The target is bacterial acyl carrier protein.

Target sequence: MADIETRVKEIIAEQLKVDDVANVTNEASFIDDLGADSLDTVQLIMELESEFDIEIPDEESTKIKTVQDAIDFIKANAK

Starting nanobody, numbered sequentially rather than by an antibody scheme: QVQLQESGGGLVQAGGSLRLSCAASGTTFRIPEMGWYRQAPGKERELVASILYFGGTNYADSVKGRFTISRDNAKNTVYLQMNSLKPEDTAVYYCAVLVLIDSRYGETEWYWGQGTQVTVSS

Nothing here is measured: every structure and every effect on binding is a model's prediction.

Problem: Is a nanobody with L to M at position 98, in CDR3, worth synthesizing for tighter binding?

Solution: Probably not; predicted binding looks unchanged. Neither hydrophobic side chain keeps a steady hold on the target, so there is seemingly little to gain or lose. The starting design remains the current lead.

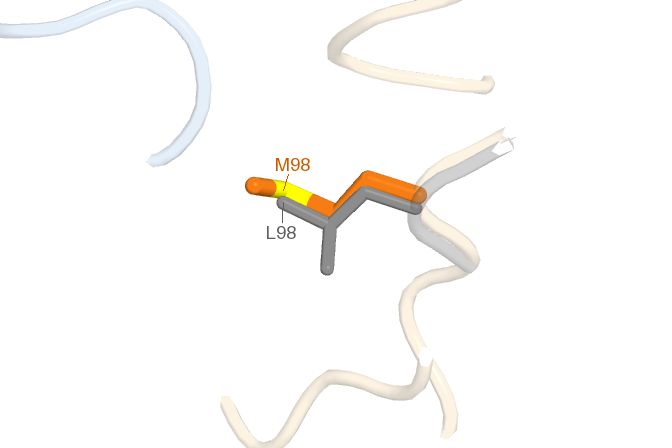
L to M at position 98, with no target residue near enough to draw; close-ups show old side chains in gray, new ones in orange and target residues in blue. Dashes in these pictures mark polar contacts in a single prediction; a bond that most other predictions lack is treated as absent in the text.

Problem: Do Y to T at position 53 (CDR2) and Y to F at position 105 (CDR3) make a weaker or stronger partner?

Solution: Much weaker, the model predicts, and it finds no reliable binding mode. The binder's Y53 lies against the target's V42, D58 and T62 and hydrogen-bonds to D58, S61 and, through its backbone, S38. Its Y105 only grazes the target's Q43. Losing the large ring at 53 is the likelier cause, though the replacements are not separated. Both are dropped.

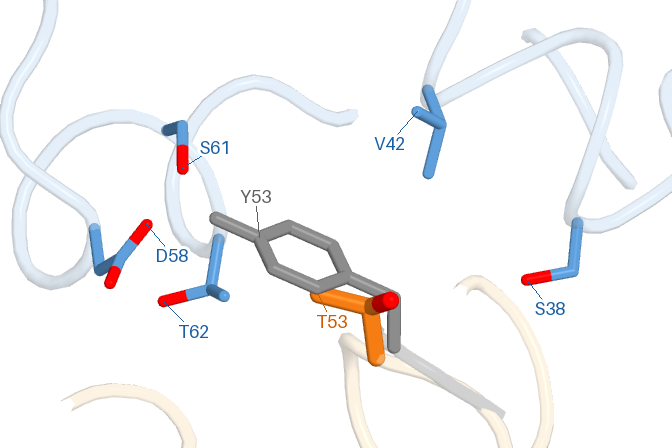
Y to T at position 53, laid onto the earlier pose, with target S38, V42, D58, S61 and T62.

Problem: True or false: L to T at position 52, in CDR2, weakens binding.

Solution: False; predicted binding becomes stronger. Both side chains rest against the target's S38, so the contacts do not explain the gain, though a smaller, polar residue may be a better neighbor for serine. This mutant becomes the current lead.

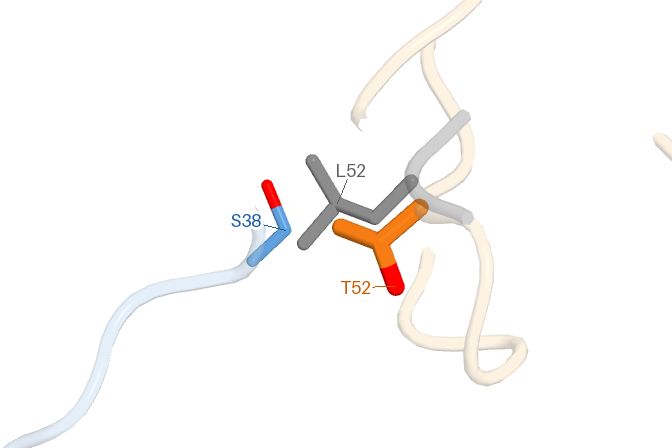
L to T at position 52, beside target S38.

Problem: Is P to S at position 32, in CDR1, worth making?

Solution: No, it is expected to bind far worse, and its placement becomes uncertain. The binder's P32 nestles against the target's S38, L39 and V42, with a backbone hydrogen bond to S38. Serine offers less nonpolar surface and probably loosens a loop that proline holds in shape. Proline stays.

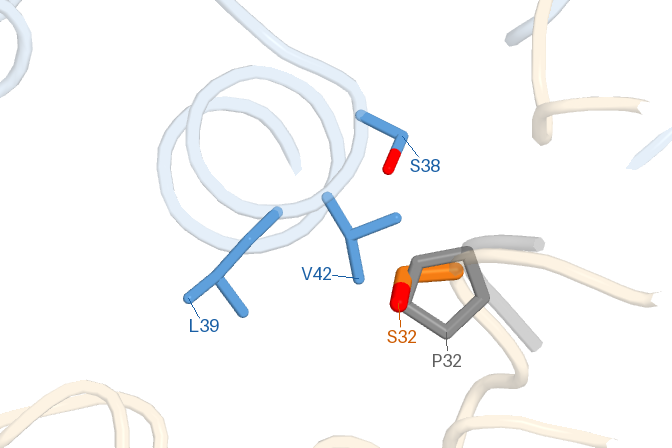
P to S at position 32, with target S38, L39 and V42.

Problem: Is the binder weaker or stronger with T to D at position 28, E to A at position 33 (both CDR1) and T to L at position 52?

Solution: Far weaker, by prediction, with no dependable docking. In the current lead, T28 has no lasting contact, E33 brushes the target's S38, and T52 sits against it. Restoring leucine only undoes the earlier gain, so the CDR1 replacements probably contribute, perhaps by adding negative charge near an acidic target or removing a polar partner for S38. None is kept.

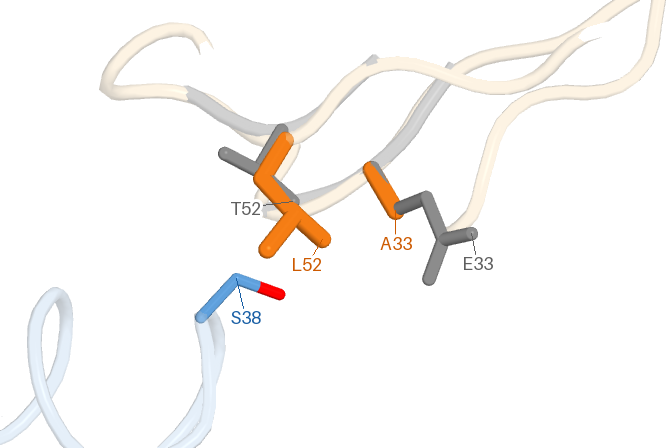
T to L at position 52 and E to A at position 33, laid onto the earlier pose, with target S38.

Problem: True or false: Y to S at position 53 with S to G at position 103 (CDR3) weakens binding.

Solution: True; predicted binding falls sharply, and the model cannot settle on a complex. The binder's S103 only skims the target's Q43 and M46, whereas Y53 covers V42, D58, S61 and T62. Serine keeps a hydroxyl but presumably cannot span that patch, and glycine may also loosen CDR3. The current lead stands.

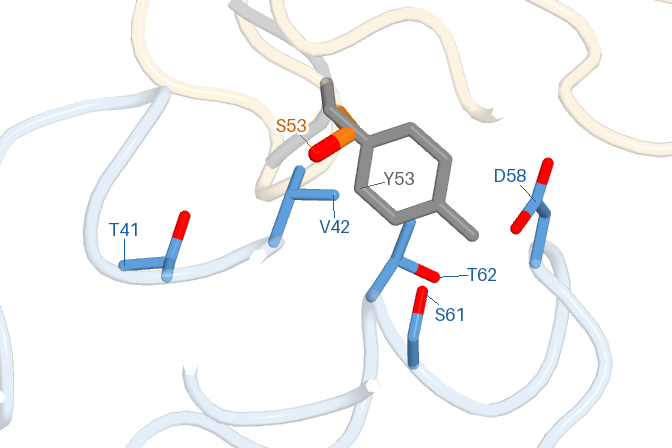
Y to S at position 53, with target T41, V42, D58, S61 and T62.

Problem: Is L to I at position 100, in CDR3, worth synthesizing?

Solution: Yes, likely worth it, as modelled binding improves. Leucine leans on the target's M46, while isoleucine meets L39 instead, and the binder's F54 picks up the target's V42. Branching nearer the backbone may fit this hydrophobic stretch of helix better. This mutant is the new current lead.

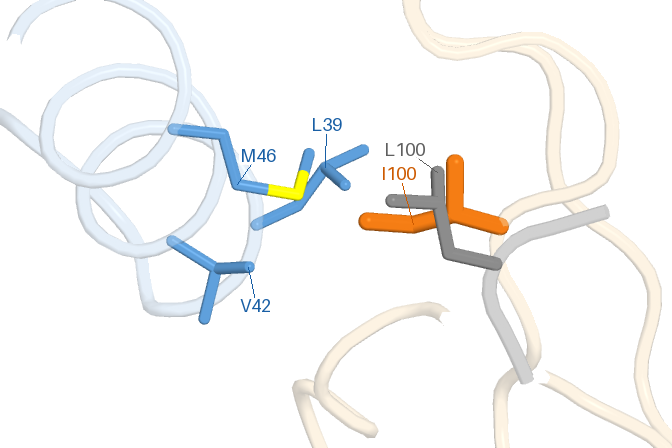
L to I at position 100, with target L39, V42 and M46.

Problem: Does Y to F at position 53 give a weaker or stronger partner?

Solution: Weaker, the prediction says. The ring still meets the target's V42, D58 and T62, but the hydrogen bond to D58 and the contact with S61 disappear. Since only a hydroxyl is removed, that group appears to matter in its own right. Tyrosine is retained.

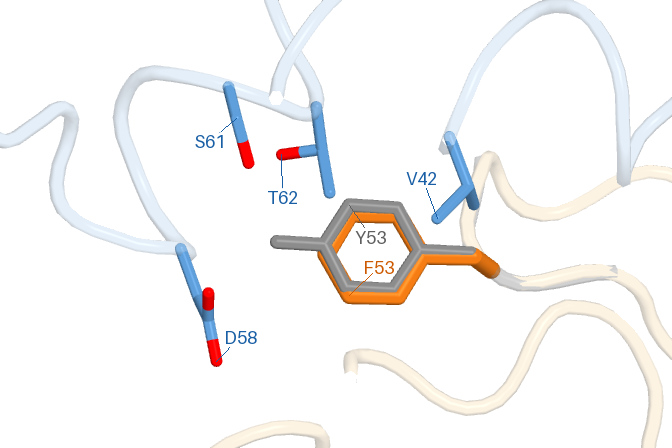
Y to F at position 53, with target V42, D58, S61 and T62.

Problem: True or false: combining F to Q at position 54 (CDR2), L to M at position 98 and G to Q at position 106 (CDR3) weakens binding.

Solution: False; the mutant is predicted to bind more tightly. The binder's F54 lies on the target's T41, V42 and T62. Q54 keeps T62 and hydrogen-bonds to the backbone of S61 and I64, which suggests that an amide suits this site. Q106 settles against the target's Q43, which glycine only grazes, and M98 lightly touches S38 and L39.

Elsewhere, the binder's E33 gains a hydrogen bond to the target's S38, while P32 loses its bond to S38 and R30 its bond to S61. The glutamines are plausible contributors, but neither is tested alone. All three replacements enter the current lead.

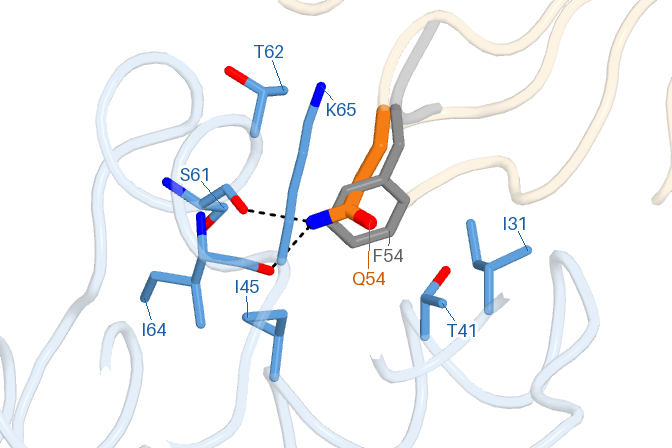
F to Q at position 54, with target I31, T41, I45, S61, T62, I64 and K65.

Problem: Is a mutant with P to F at position 32, Y to F at position 53 and T to F at position 108 (CDR3) worth making?

Solution: No, computed binding is far worse, with no trustworthy arrangement of the pair. The binder's P32 and T108 both adjoin the target's L39, where bulky rings may not fit, and F53 lacks the hydroxyl that bonds to the target's D58. The blame cannot be apportioned, and all three are discarded.

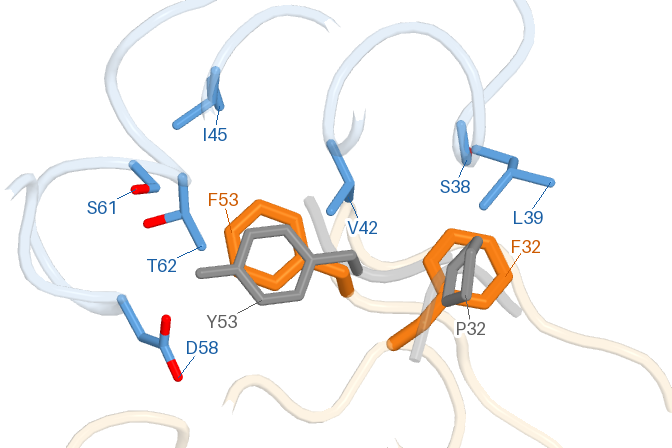
Y to F at position 53 and P to F at position 32, with target S38, L39, V42, I45, D58, S61 and T62.

Problem: Does Y to D at position 53 make the binder weaker or stronger?

Solution: Much weaker in the model, which no longer places it reliably. Aspartate removes the ring that covers the target's V42 and T62 and brings a negative charge near D58, probably trading a hydrogen bond for repulsion. Y53 stays.

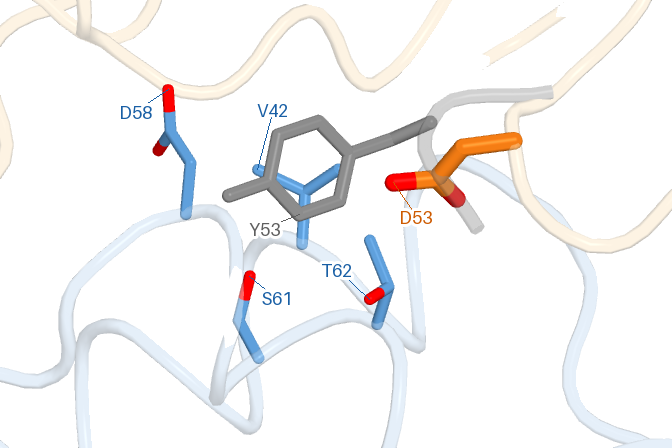
Y to D at position 53, with target V42, D58, S61 and T62.

Problem: True or false: E to K at position 33 with Y to F at position 53 weakens binding.

Solution: True; predicted binding drops steeply, leaving no convincing complex. The binder's E33 hydrogen-bonds to the target's S38, and Y53 to D58. Phenylalanine alone costs less in an earlier lead, so lysine probably adds to the damage, perhaps because it cannot accept a hydrogen bond. Neither is kept.

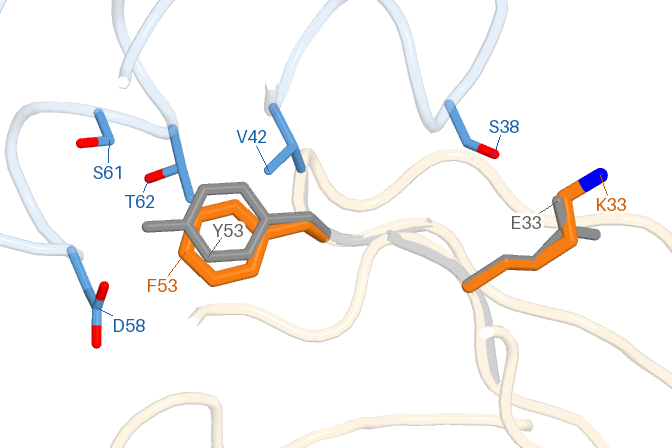
Y to F at position 53 and E to K at position 33, laid onto the earlier pose, with target S38, V42, D58, S61 and T62.

Problem: Is R to I at position 30 (CDR1) with E to S at position 33 worth synthesizing?

Solution: No, it is predicted to bind far worse, and its docking is unresolved. The binder's R30 forms salt bridges with the target's E49 and D58, hydrogen-bonds to the I56 backbone and rests on V42. Isoleucine can supply none of the polar interactions, and S33 may be too short to reach the target's S38. Either loss could matter, and the current lead is unchanged.

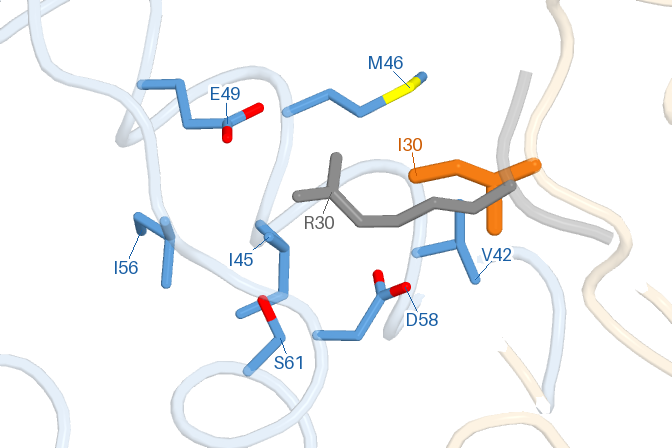
R to I at position 30, laid onto the earlier pose, with target V42, I45, M46, E49, I56, D58 and S61.

Problem: Do M to L at position 98 and T to A at position 108 give a weaker or stronger partner?

Solution: Stronger, it appears from the model. The binder's L98 only brushes the target's S38, and A108 meets L39 as threonine does. Meanwhile, the binder's Q54 gains contact with the target's K65, and Q106 a hydrogen bond to Q15. Alanine may let the loop settle more snugly, but its effect is not isolated. Both replacements join the current lead.

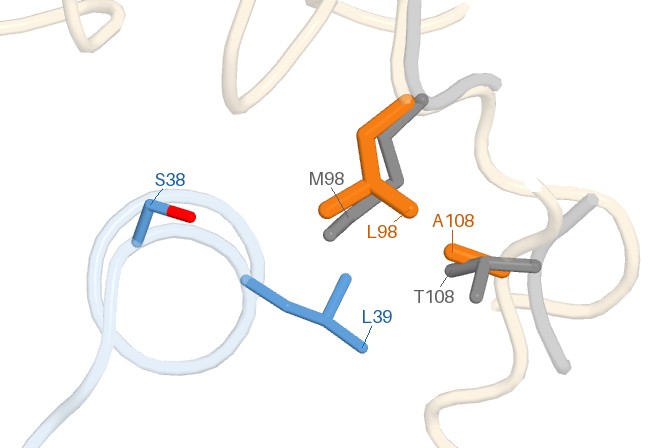
T to A at position 108 and M to L at position 98, with target S38 and L39.

Problem: True or false: R to K at position 30, T to S at position 52 and A to T at position 108 together weaken binding.

Solution: True, and the predicted loss is large. The binder's K30 keeps the links to the target's D58 and I56 but loses the E49 salt bridge and shifts from V42 to I45. S52 makes only glancing contact with the target's S38, while T108 still meets L39.

The binder's P32 regains its backbone bond to S38, but Q54 leaves the target's K65 and S103 loses a backbone bond to Q43. Arginine's broad charged head may be needed to span both acids, though the other replacements could share the blame. None is carried forward.

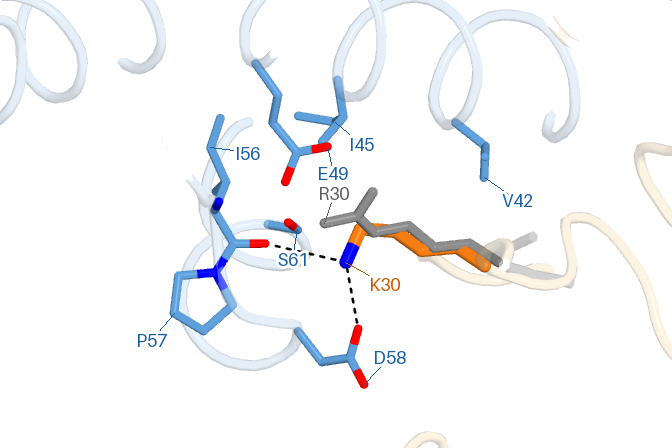
R to K at position 30, with target V42, I45, E49, I56, P57, D58 and S61.

Problem: Is a mutant with E to I at position 33, Y to V at position 53 and Q to E at position 54 worth making?

Solution: No, expected binding is far worse, and no credible binding mode emerges. Isoleucine's side chain cannot hydrogen-bond to the target's S38, and valine lacks the ring and hydroxyl that engage D58 and its neighbors. Glutamate, unlike glutamine, cannot donate hydrogen bonds to the target backbone at S61 and I64. Any of these could contribute, and the current lead stands.

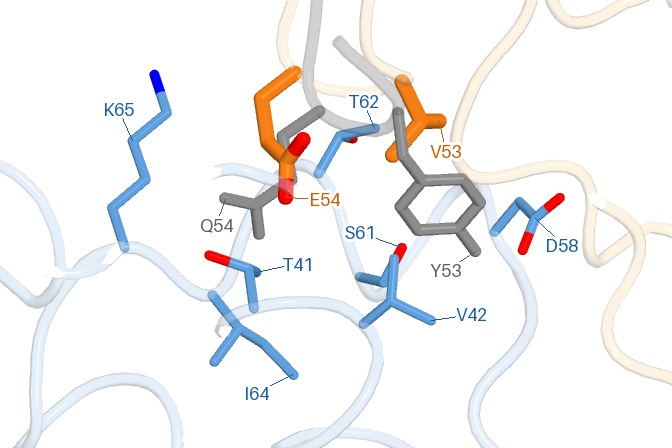
Q to E at position 54 and Y to V at position 53, with target T41, V42, D58, S61, T62, I64 and K65.

The best design overall carries L to T at position 52, F to Q at position 54, L to I at position 100, G to Q at position 106 and T to A at position 108. It is predicted to bind far better than the starting nanobody, with a confidently modelled interface.

Final sequence: QVQLQESGGGLVQAGGSLRLSCAASGTTFRIPEMGWYRQAPGKERELVASITYQGGTNYADSVKGRFTISRDNAKNTVYLQMNSLKPEDTAVYYCAVLVIIDSRYQEAEWYWGQGTQVTVSS

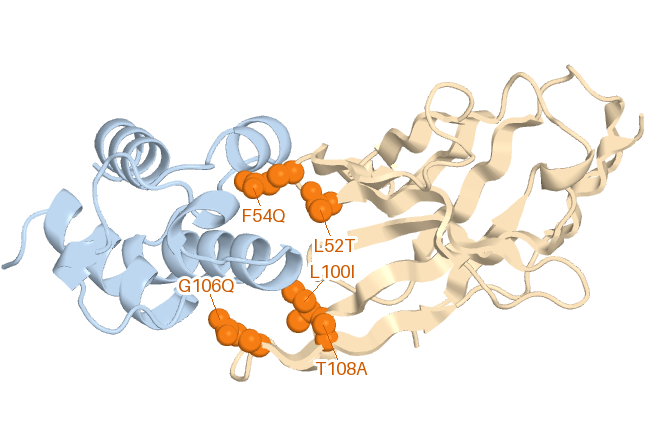
The final complex, with the target pale blue, the binder pale orange and side chains that differ from the start as orange spheres.

Against this target, the predictions favor a hydrophobic center surrounded by well-placed polar groups. The binder's F29, P32, I100 and small A108 cover the target's L39, V42 and M46. On the acidic side, the binder's R30 bridges the target's E49 and D58, while Y53 supplies both a ring for packing and a hydroxyl for D58. The preferred designs also place T52 and E33 beside the target's S38, Q54 at the backbone of S61 and I64, and Q106 at Q15 and Q43.

The predictions argue most clearly against replacing the binder's Y53 or P32, since single replacements at both cost modelled binding. Changes to R30 and E33 also look risky, although they are tested only in combinations, while the choice between leucine and methionine at position 98 seems to matter little.